# Binder variants against a bacterial ACT domain-containing protein

Target: MEDKKKRIAVTVIGKDEVGIVAKVAAALAESNINIVDINQKILGDEFFAMTLFADRMNADLSLNEITVRLKDSVKGMSLEVTVQDLEVFQYMHRV

Starting binder: HEDVEFDTREEPSPSDFPGAREVDATRFGDIMTVIVLRDDGIYVYLAERIAGTRWRAELIHRVQ

No experiment stands behind these structures or binding outcomes; all are computed predictions.

## 1. E22V/A47F

On binder strand 2, E22 rests against target L43 and hydrogen-bonds to target G44's backbone. Binder A47, on strand 4, grazes target F89. What happens to affinity with E22V/A47F?

Prediction: Affinity falls, so the starting binder remains the baseline.

No reliable bound structure emerges. Valine's side chain cannot supply the hydrogen bond, though the bulky phenylalanine could also be responsible.

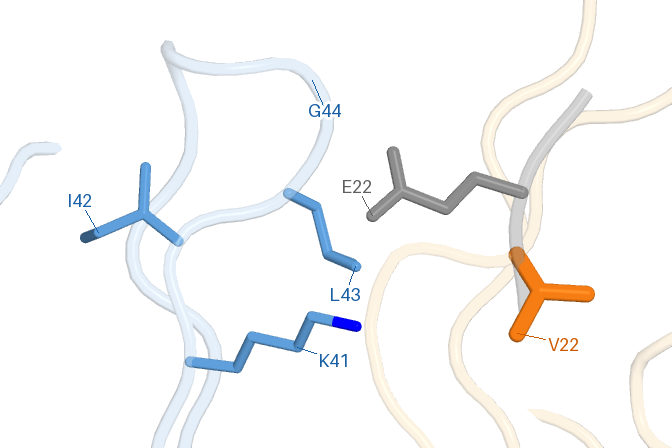
E22V overlaid on the baseline pose, with the old side chain gray, the new one orange and target K41, I42, L43 and G44 blue. In every panel, a dashed line is a polar contact in that particular model; some don't hold up in repeat predictions, and the text doesn't count them.

## 2. L37P/E58D

Binder L37, on strand 3, lies against target F47. Binder E58, on strand 5, contacts target F89 and hydrogen-bonds to target H93. How does L37P/E58D affect binding?

Prediction: Negatively.

The variant cannot be placed reliably. Proline may disrupt the strand, or the shorter aspartate may fail to reach its partners.

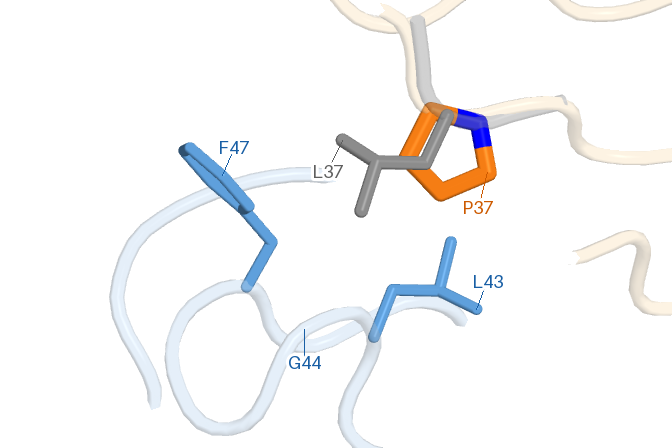
L37P overlaid on the baseline pose near target L43, G44 and F47.

## 3. V23M

Binder V23, on strand 2, only brushes target K41. Is binding up, down or flat after V23M?

Prediction: Flat, so the mutation is not kept.

Methionine skims target K41 and L43, while binder I35 loses target I13. This side chain probably adds little packing.

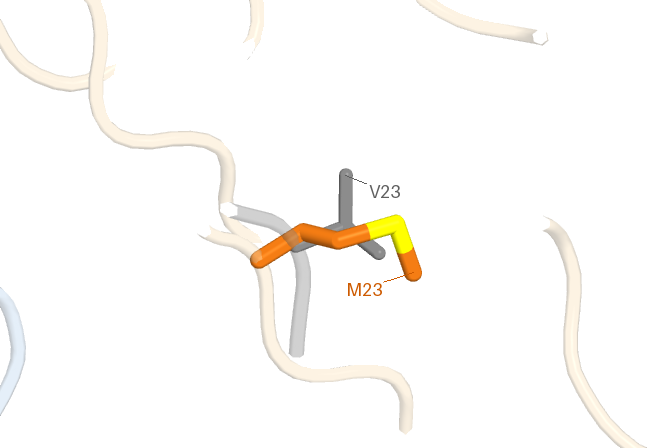
V23M, with no target residue close enough to draw.

## 4. T26N/I31Y

Binder T26, on strand 2, contacts target N39, T51 and F53, hydrogen-bonding to the first. Binder I31, on strand 3, meets target F53, F89 and Q90. Does T26N/I31Y reduce affinity?

Prediction: No, affinity seems steady. The baseline stands.

Asparagine hydrogen-bonds to target T51 instead, as binder T33 now does too, and tyrosine bonds to target Q90. The new bonds may merely repay the cost of taking polar groups out of water.

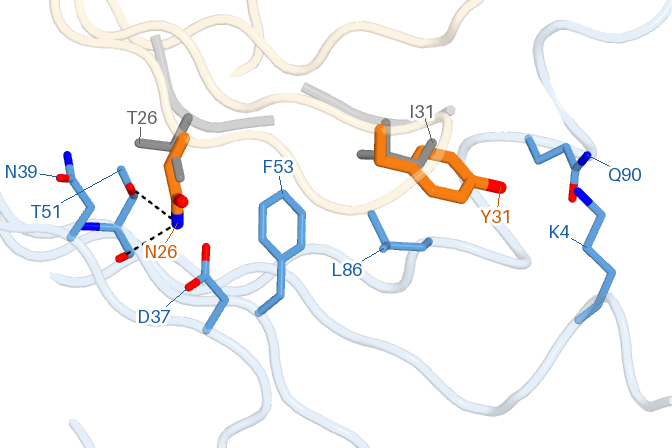
T26N/I31Y with target residues including N39, T51, F53, L86 and Q90.

## 5. L37E/R56M

Binder L37 contacts target F47, while binder R56, on strand 5, scarcely reaches target H93 and V95. How does L37E/R56M bind compared with the baseline?

Prediction: It binds more weakly.

Its placement is uncertain. A charge probably suits the nonpolar patch around target F47 poorly, although R56M may contribute.

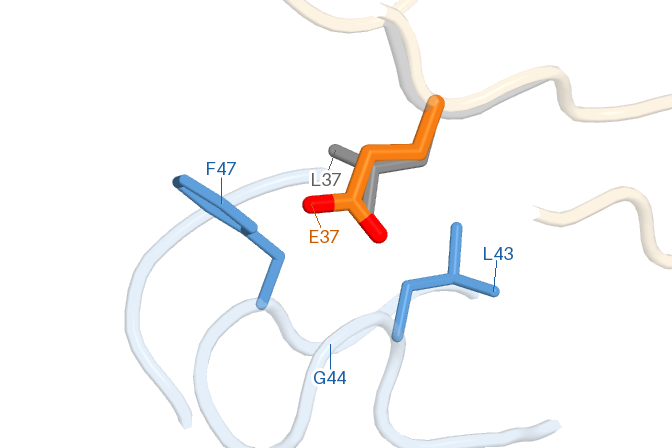
L37E overlaid on the baseline pose near target L43, G44 and F47.

## 6. V23L/R27H

On binder strand 2, V23 and R27 lightly touch target K41 and D37, respectively. What happens to affinity with V23L/R27H?

Prediction: Affinity rises, and this variant becomes the baseline.

Leucine grazes target L43, and histidine grazes target D37 and F53. Binder F28 gains target L86, while packing against target I13 and H93 diminishes. These small shifts do not clearly explain the gain.

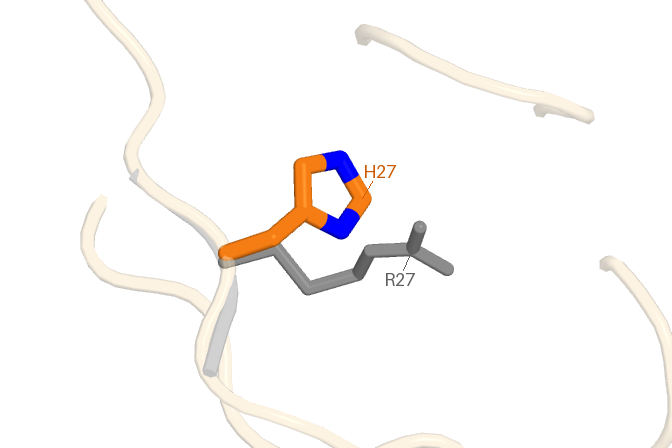
R27H, with no target residue close enough to draw.

## 7. H27R

Binder H27 skims target D37 and F53. What is the effect of H27R on binding?

Prediction: Negative, so histidine stays.

Arginine brushes only target D37. Binder F28 loses target L86, though binder V44 and E58 gain packing. This reversal suggests position 27 contributes to the preceding gain, perhaps because arginine's length or charge is unwelcome.

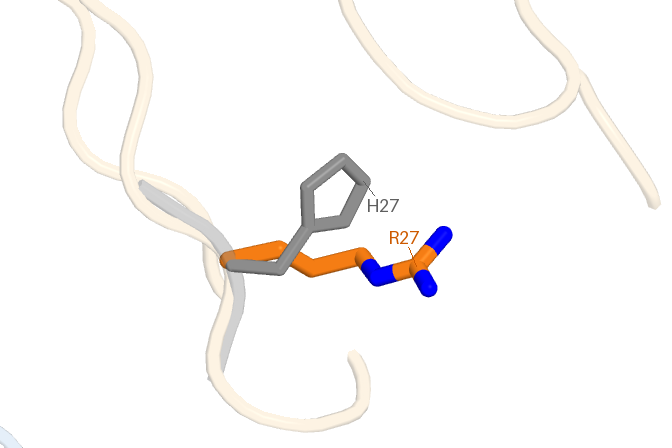
H27R, with no target residue close enough to draw.

## 8. E22L/L23V

Binder E22 contacts target L43 and G44, while binder L23 grazes target L43. Is binding up, down or flat after E22L/L23V?

Prediction: Sharply down.

No dependable complex is modelled. As in variant 1, losing glutamate's hydrogen bond to the target backbone is a plausible cause, but L23V may share responsibility.

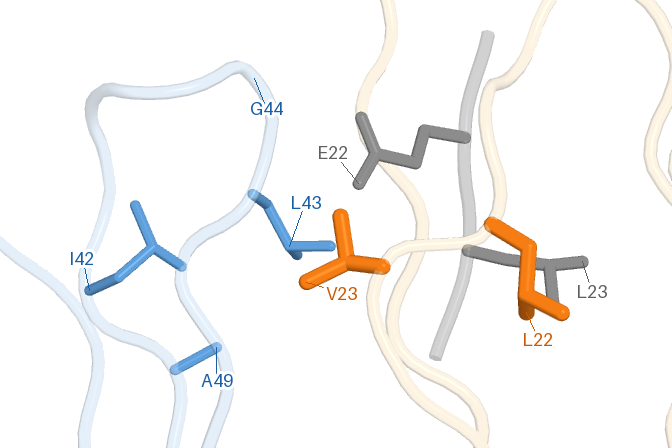
E22L/L23V overlaid on the baseline pose near target I42, L43, G44 and A49.

## 9. V63A

Binder V63, on strand 5, sits against target I13 and E80. Does V63A reduce affinity?

Prediction: No, affinity seems steady. Valine is retained.

The binder docks differently, with alanine against target F53. The tie therefore says little about whether valine is dispensable in the original arrangement.

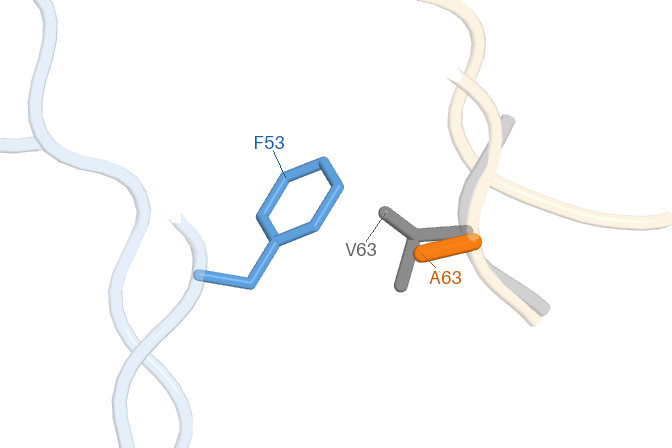
V63A near target F53, with the old binder overlaid on the new pose.

## 10. D24L

Binder D24, on strand 2, hydrogen-bonds to target N39 and leans on target K41. How does D24L compare with the baseline?

Prediction: It binds more tightly and becomes the baseline.

Leucine contacts target N39, Q40, K41 and A49, and binder L23 gains a backbone hydrogen bond to target K41. Binder I35 trades target L43 for T11 and I13, while binder F28 loses target L86. Replacing aspartate, which is short, charged and a poor strand former, may let the strands pair more snugly.

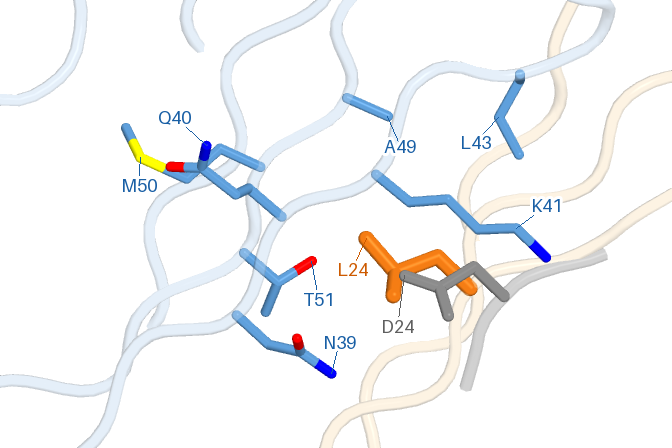
D24L with target residues including N39, Q40, K41 and A49.

## 11. L24I/V44L

Binder L24 touches target N39, Q40, K41 and A49. Binder V44, on strand 4, meets target T11. What happens to affinity with L24I/V44L?

Prediction: Affinity falls steeply.

Isoleucine misses target A49. Binder L44 adds target T82, which binder H61 loses. Branching close to the backbone at 24 or extra bulk at 44 may disturb the fit; the two cannot be separated here.

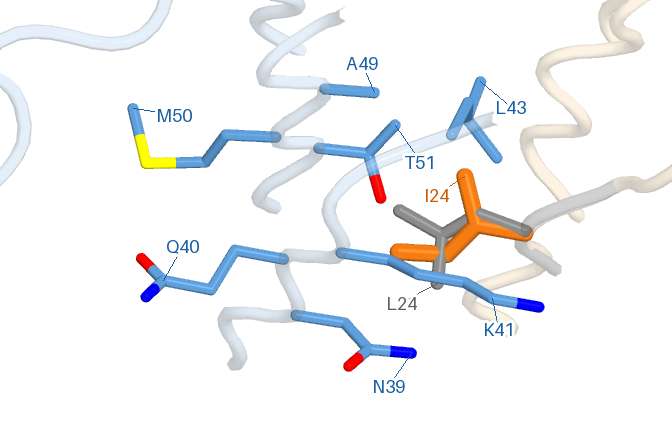
L24I with target residues including N39, Q40, K41 and A49.

## 12. D3V/T33V

Binder D3, on strand 1, makes no lasting target contact. Binder T33, on strand 3, rests on target T51. What is the effect of D3V/T33V on binding?

Prediction: Positive. Both mutations join the baseline.

Binder V33 contacts target T51 and F53, while binder V3 still has no consistent partner. Swapping a hydroxyl for a methyl may improve packing, but D3V could help by stabilizing its strand.

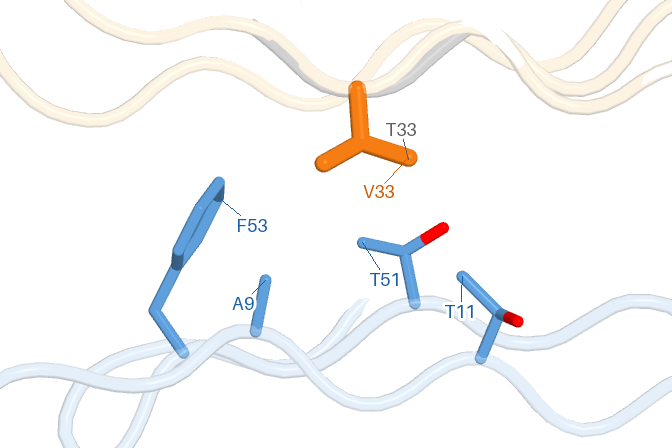
T33V with target A9, T11, T51 and F53.

## 13. H27G/I42F

Binder H27 brushes target D37 and F53. Binder I42, on strand 4, contacts target I13 and F47. Is binding up, down or flat after H27G/I42F?

Prediction: Flat. Neither mutation is kept.

Phenylalanine adds target L43, but binder L37 loses target F47, possibly an even trade. Glycine keeps the faint contacts, suggesting histidine's ring is not essential.

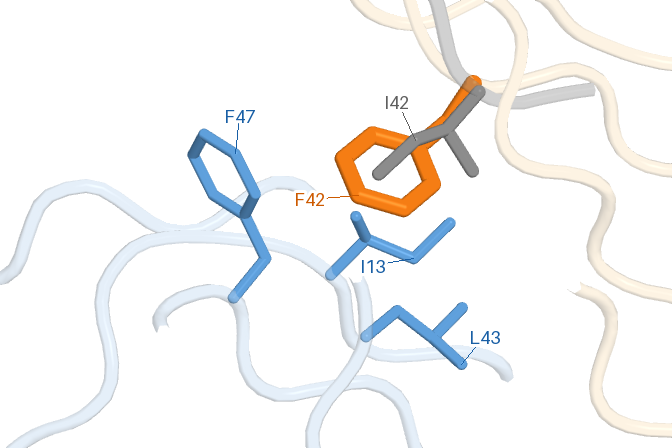
I42F with target I13, L43 and F47.

## 14. T26N/F28E

Binder T26 hydrogen-bonds to target N39 and touches target T51 and F53. Binder F28, also on strand 2, lies against target R7, V36 and F53. Does T26N/F28E reduce affinity?

Prediction: Yes, affinity seems to drop greatly.

The bound arrangement is unresolved. Changing two neighbors of target F53 together may loosen this end of the strand.

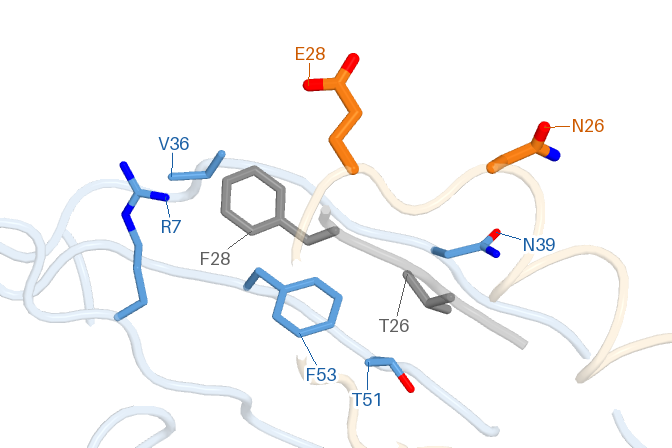
T26N/F28E overlaid on the baseline pose near target R7, V36, N39, T51 and F53.

## 15. F28R/E48F

Binder F28 contacts target R7, V36 and F53. Binder E48, on strand 4, touches target F89 and hydrogen-bonds to target Q90. How does F28R/E48F compare with the baseline?

Prediction: It binds more weakly.

Arginine forms a salt bridge with target D37 but approaches positively charged target R7. Binder F48 keeps target F89 without the hydrogen bond. Repulsion, the missing bond or both may outweigh the bridge.

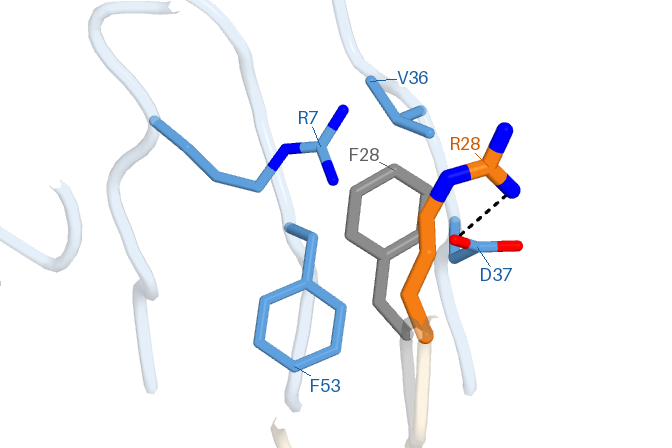
F28R with target R7, V36, D37 and F53.

## 16. L24A/V33E

Binder L24 spans target N39, Q40, K41 and A49, while binder V33 meets target T51 and F53. What happens to affinity with L24A/V33E?

Prediction: Affinity holds steady, and the baseline stands.

Alanine retains only target K41, while glutamate hydrogen-bonds to target T11. That bond and rearranged packing nearby may offset the lost contacts.

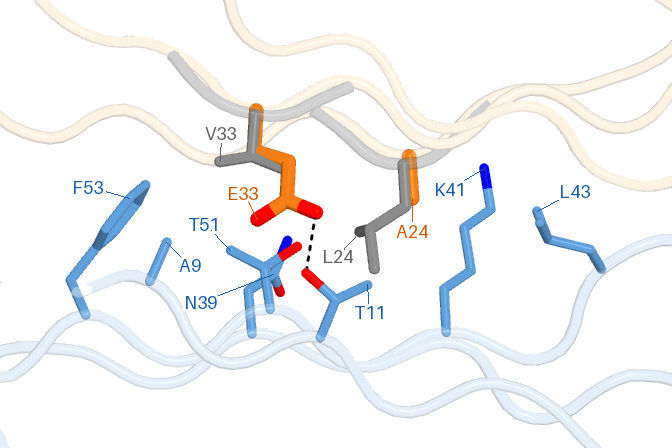
L24A/V33E with target residues including T11, K41, T51 and F53.

## 17. L24E

Binder L24 lies along target N39, Q40 and K41 and reaches target A49. What is the effect of L24E on binding?

Prediction: Neutral. Leucine stays.

Glutamate hydrogen-bonds to target N39 and forms a salt bridge with target K41, while binder L23 and A25 lose their backbone bonds to the target. Longer than aspartate, glutamate may compensate through charge pairing.

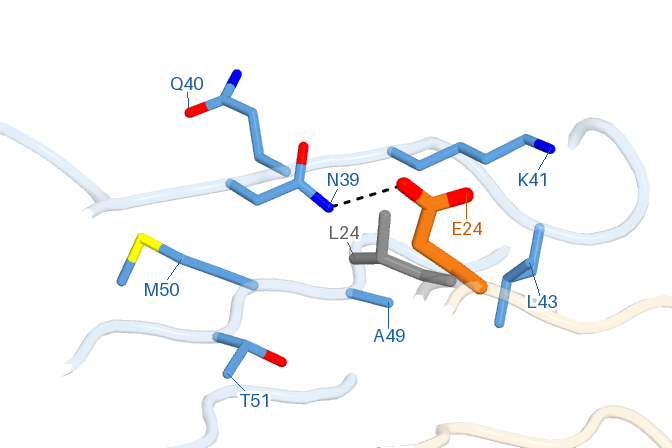
L24E with target residues including N39, Q40, K41 and A49.

## 18. F28E

Binder F28 rests against target R7, V36 and F53. Is binding up, down or flat after F28E alone?

Prediction: Flat. Phenylalanine stays.

Glutamate keeps target F53 and forms a salt bridge with target R7, plausibly replacing lost packing. Since T26N is also tolerated alongside I31Y in an earlier baseline, variant 14's large drop may arise from combining T26N with F28E.

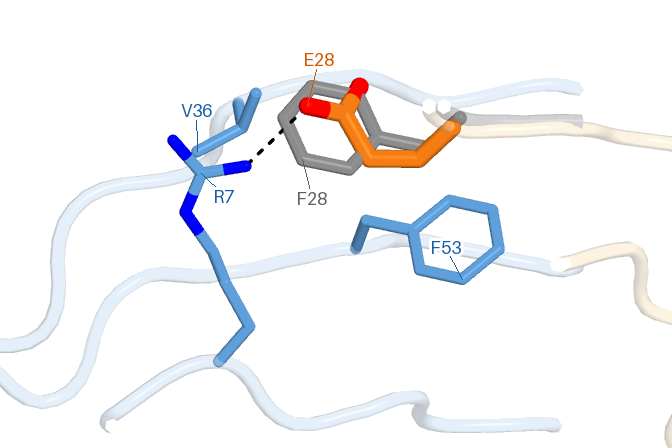
F28E with target R7, V36 and F53.

## What this target wants from a binder

The best design is variant 12, carrying D3V/V23L/D24L/R27H/T33V. It is predicted to bind far better than the start, with a confidently modelled interface.

Final binder: HEVVEFDTREEPSPSDFPGARELLATHFGDIMVVIVLRDDGIYVYLAERIAGTRWRAELIHRVQ

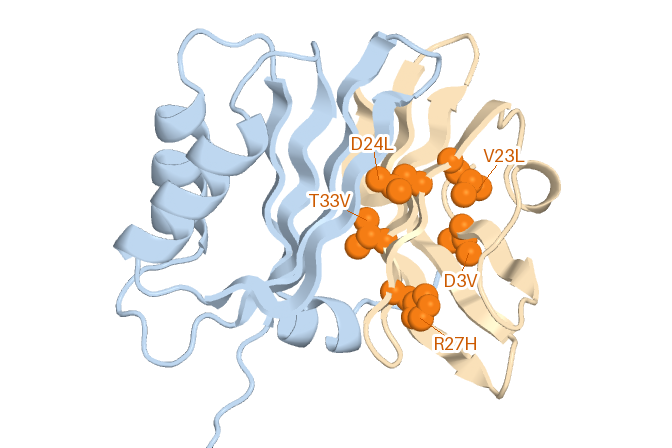
The final complex, with the target pale blue, the binder pale orange and side chains that differ from the start as orange spheres.

The predictions favor pairing binder strand 2 with the target, through backbone hydrogen bonds from binder L23 and A25 to target K41 and N39. Along this binder strand, they favor keeping E22 and T26 for their hydrogen bonds, leucine or glutamate over aspartate at 24, and histidine over arginine at 27. Position 28 accepts phenylalanine or glutamate beside target R7.

Nonpolar binder residues I31, V33, I35, L37, I42, L46 and V63 cover the surface around target I13, F47, F53, L86 and F89. Polar binder E48 and H61 add hydrogen bonds to target Q90 and E80. Binder positions 35, 46 and 61 are never varied, so their roles rest on modelled contacts alone.

The predictions disfavor nonpolar replacements at binder 22, proline or glutamate at 37, and the pairs L24I/V44L, T26N/F28E and F28R/E48F. All these warnings come from double mutations, so each mutation's share remains uncertain.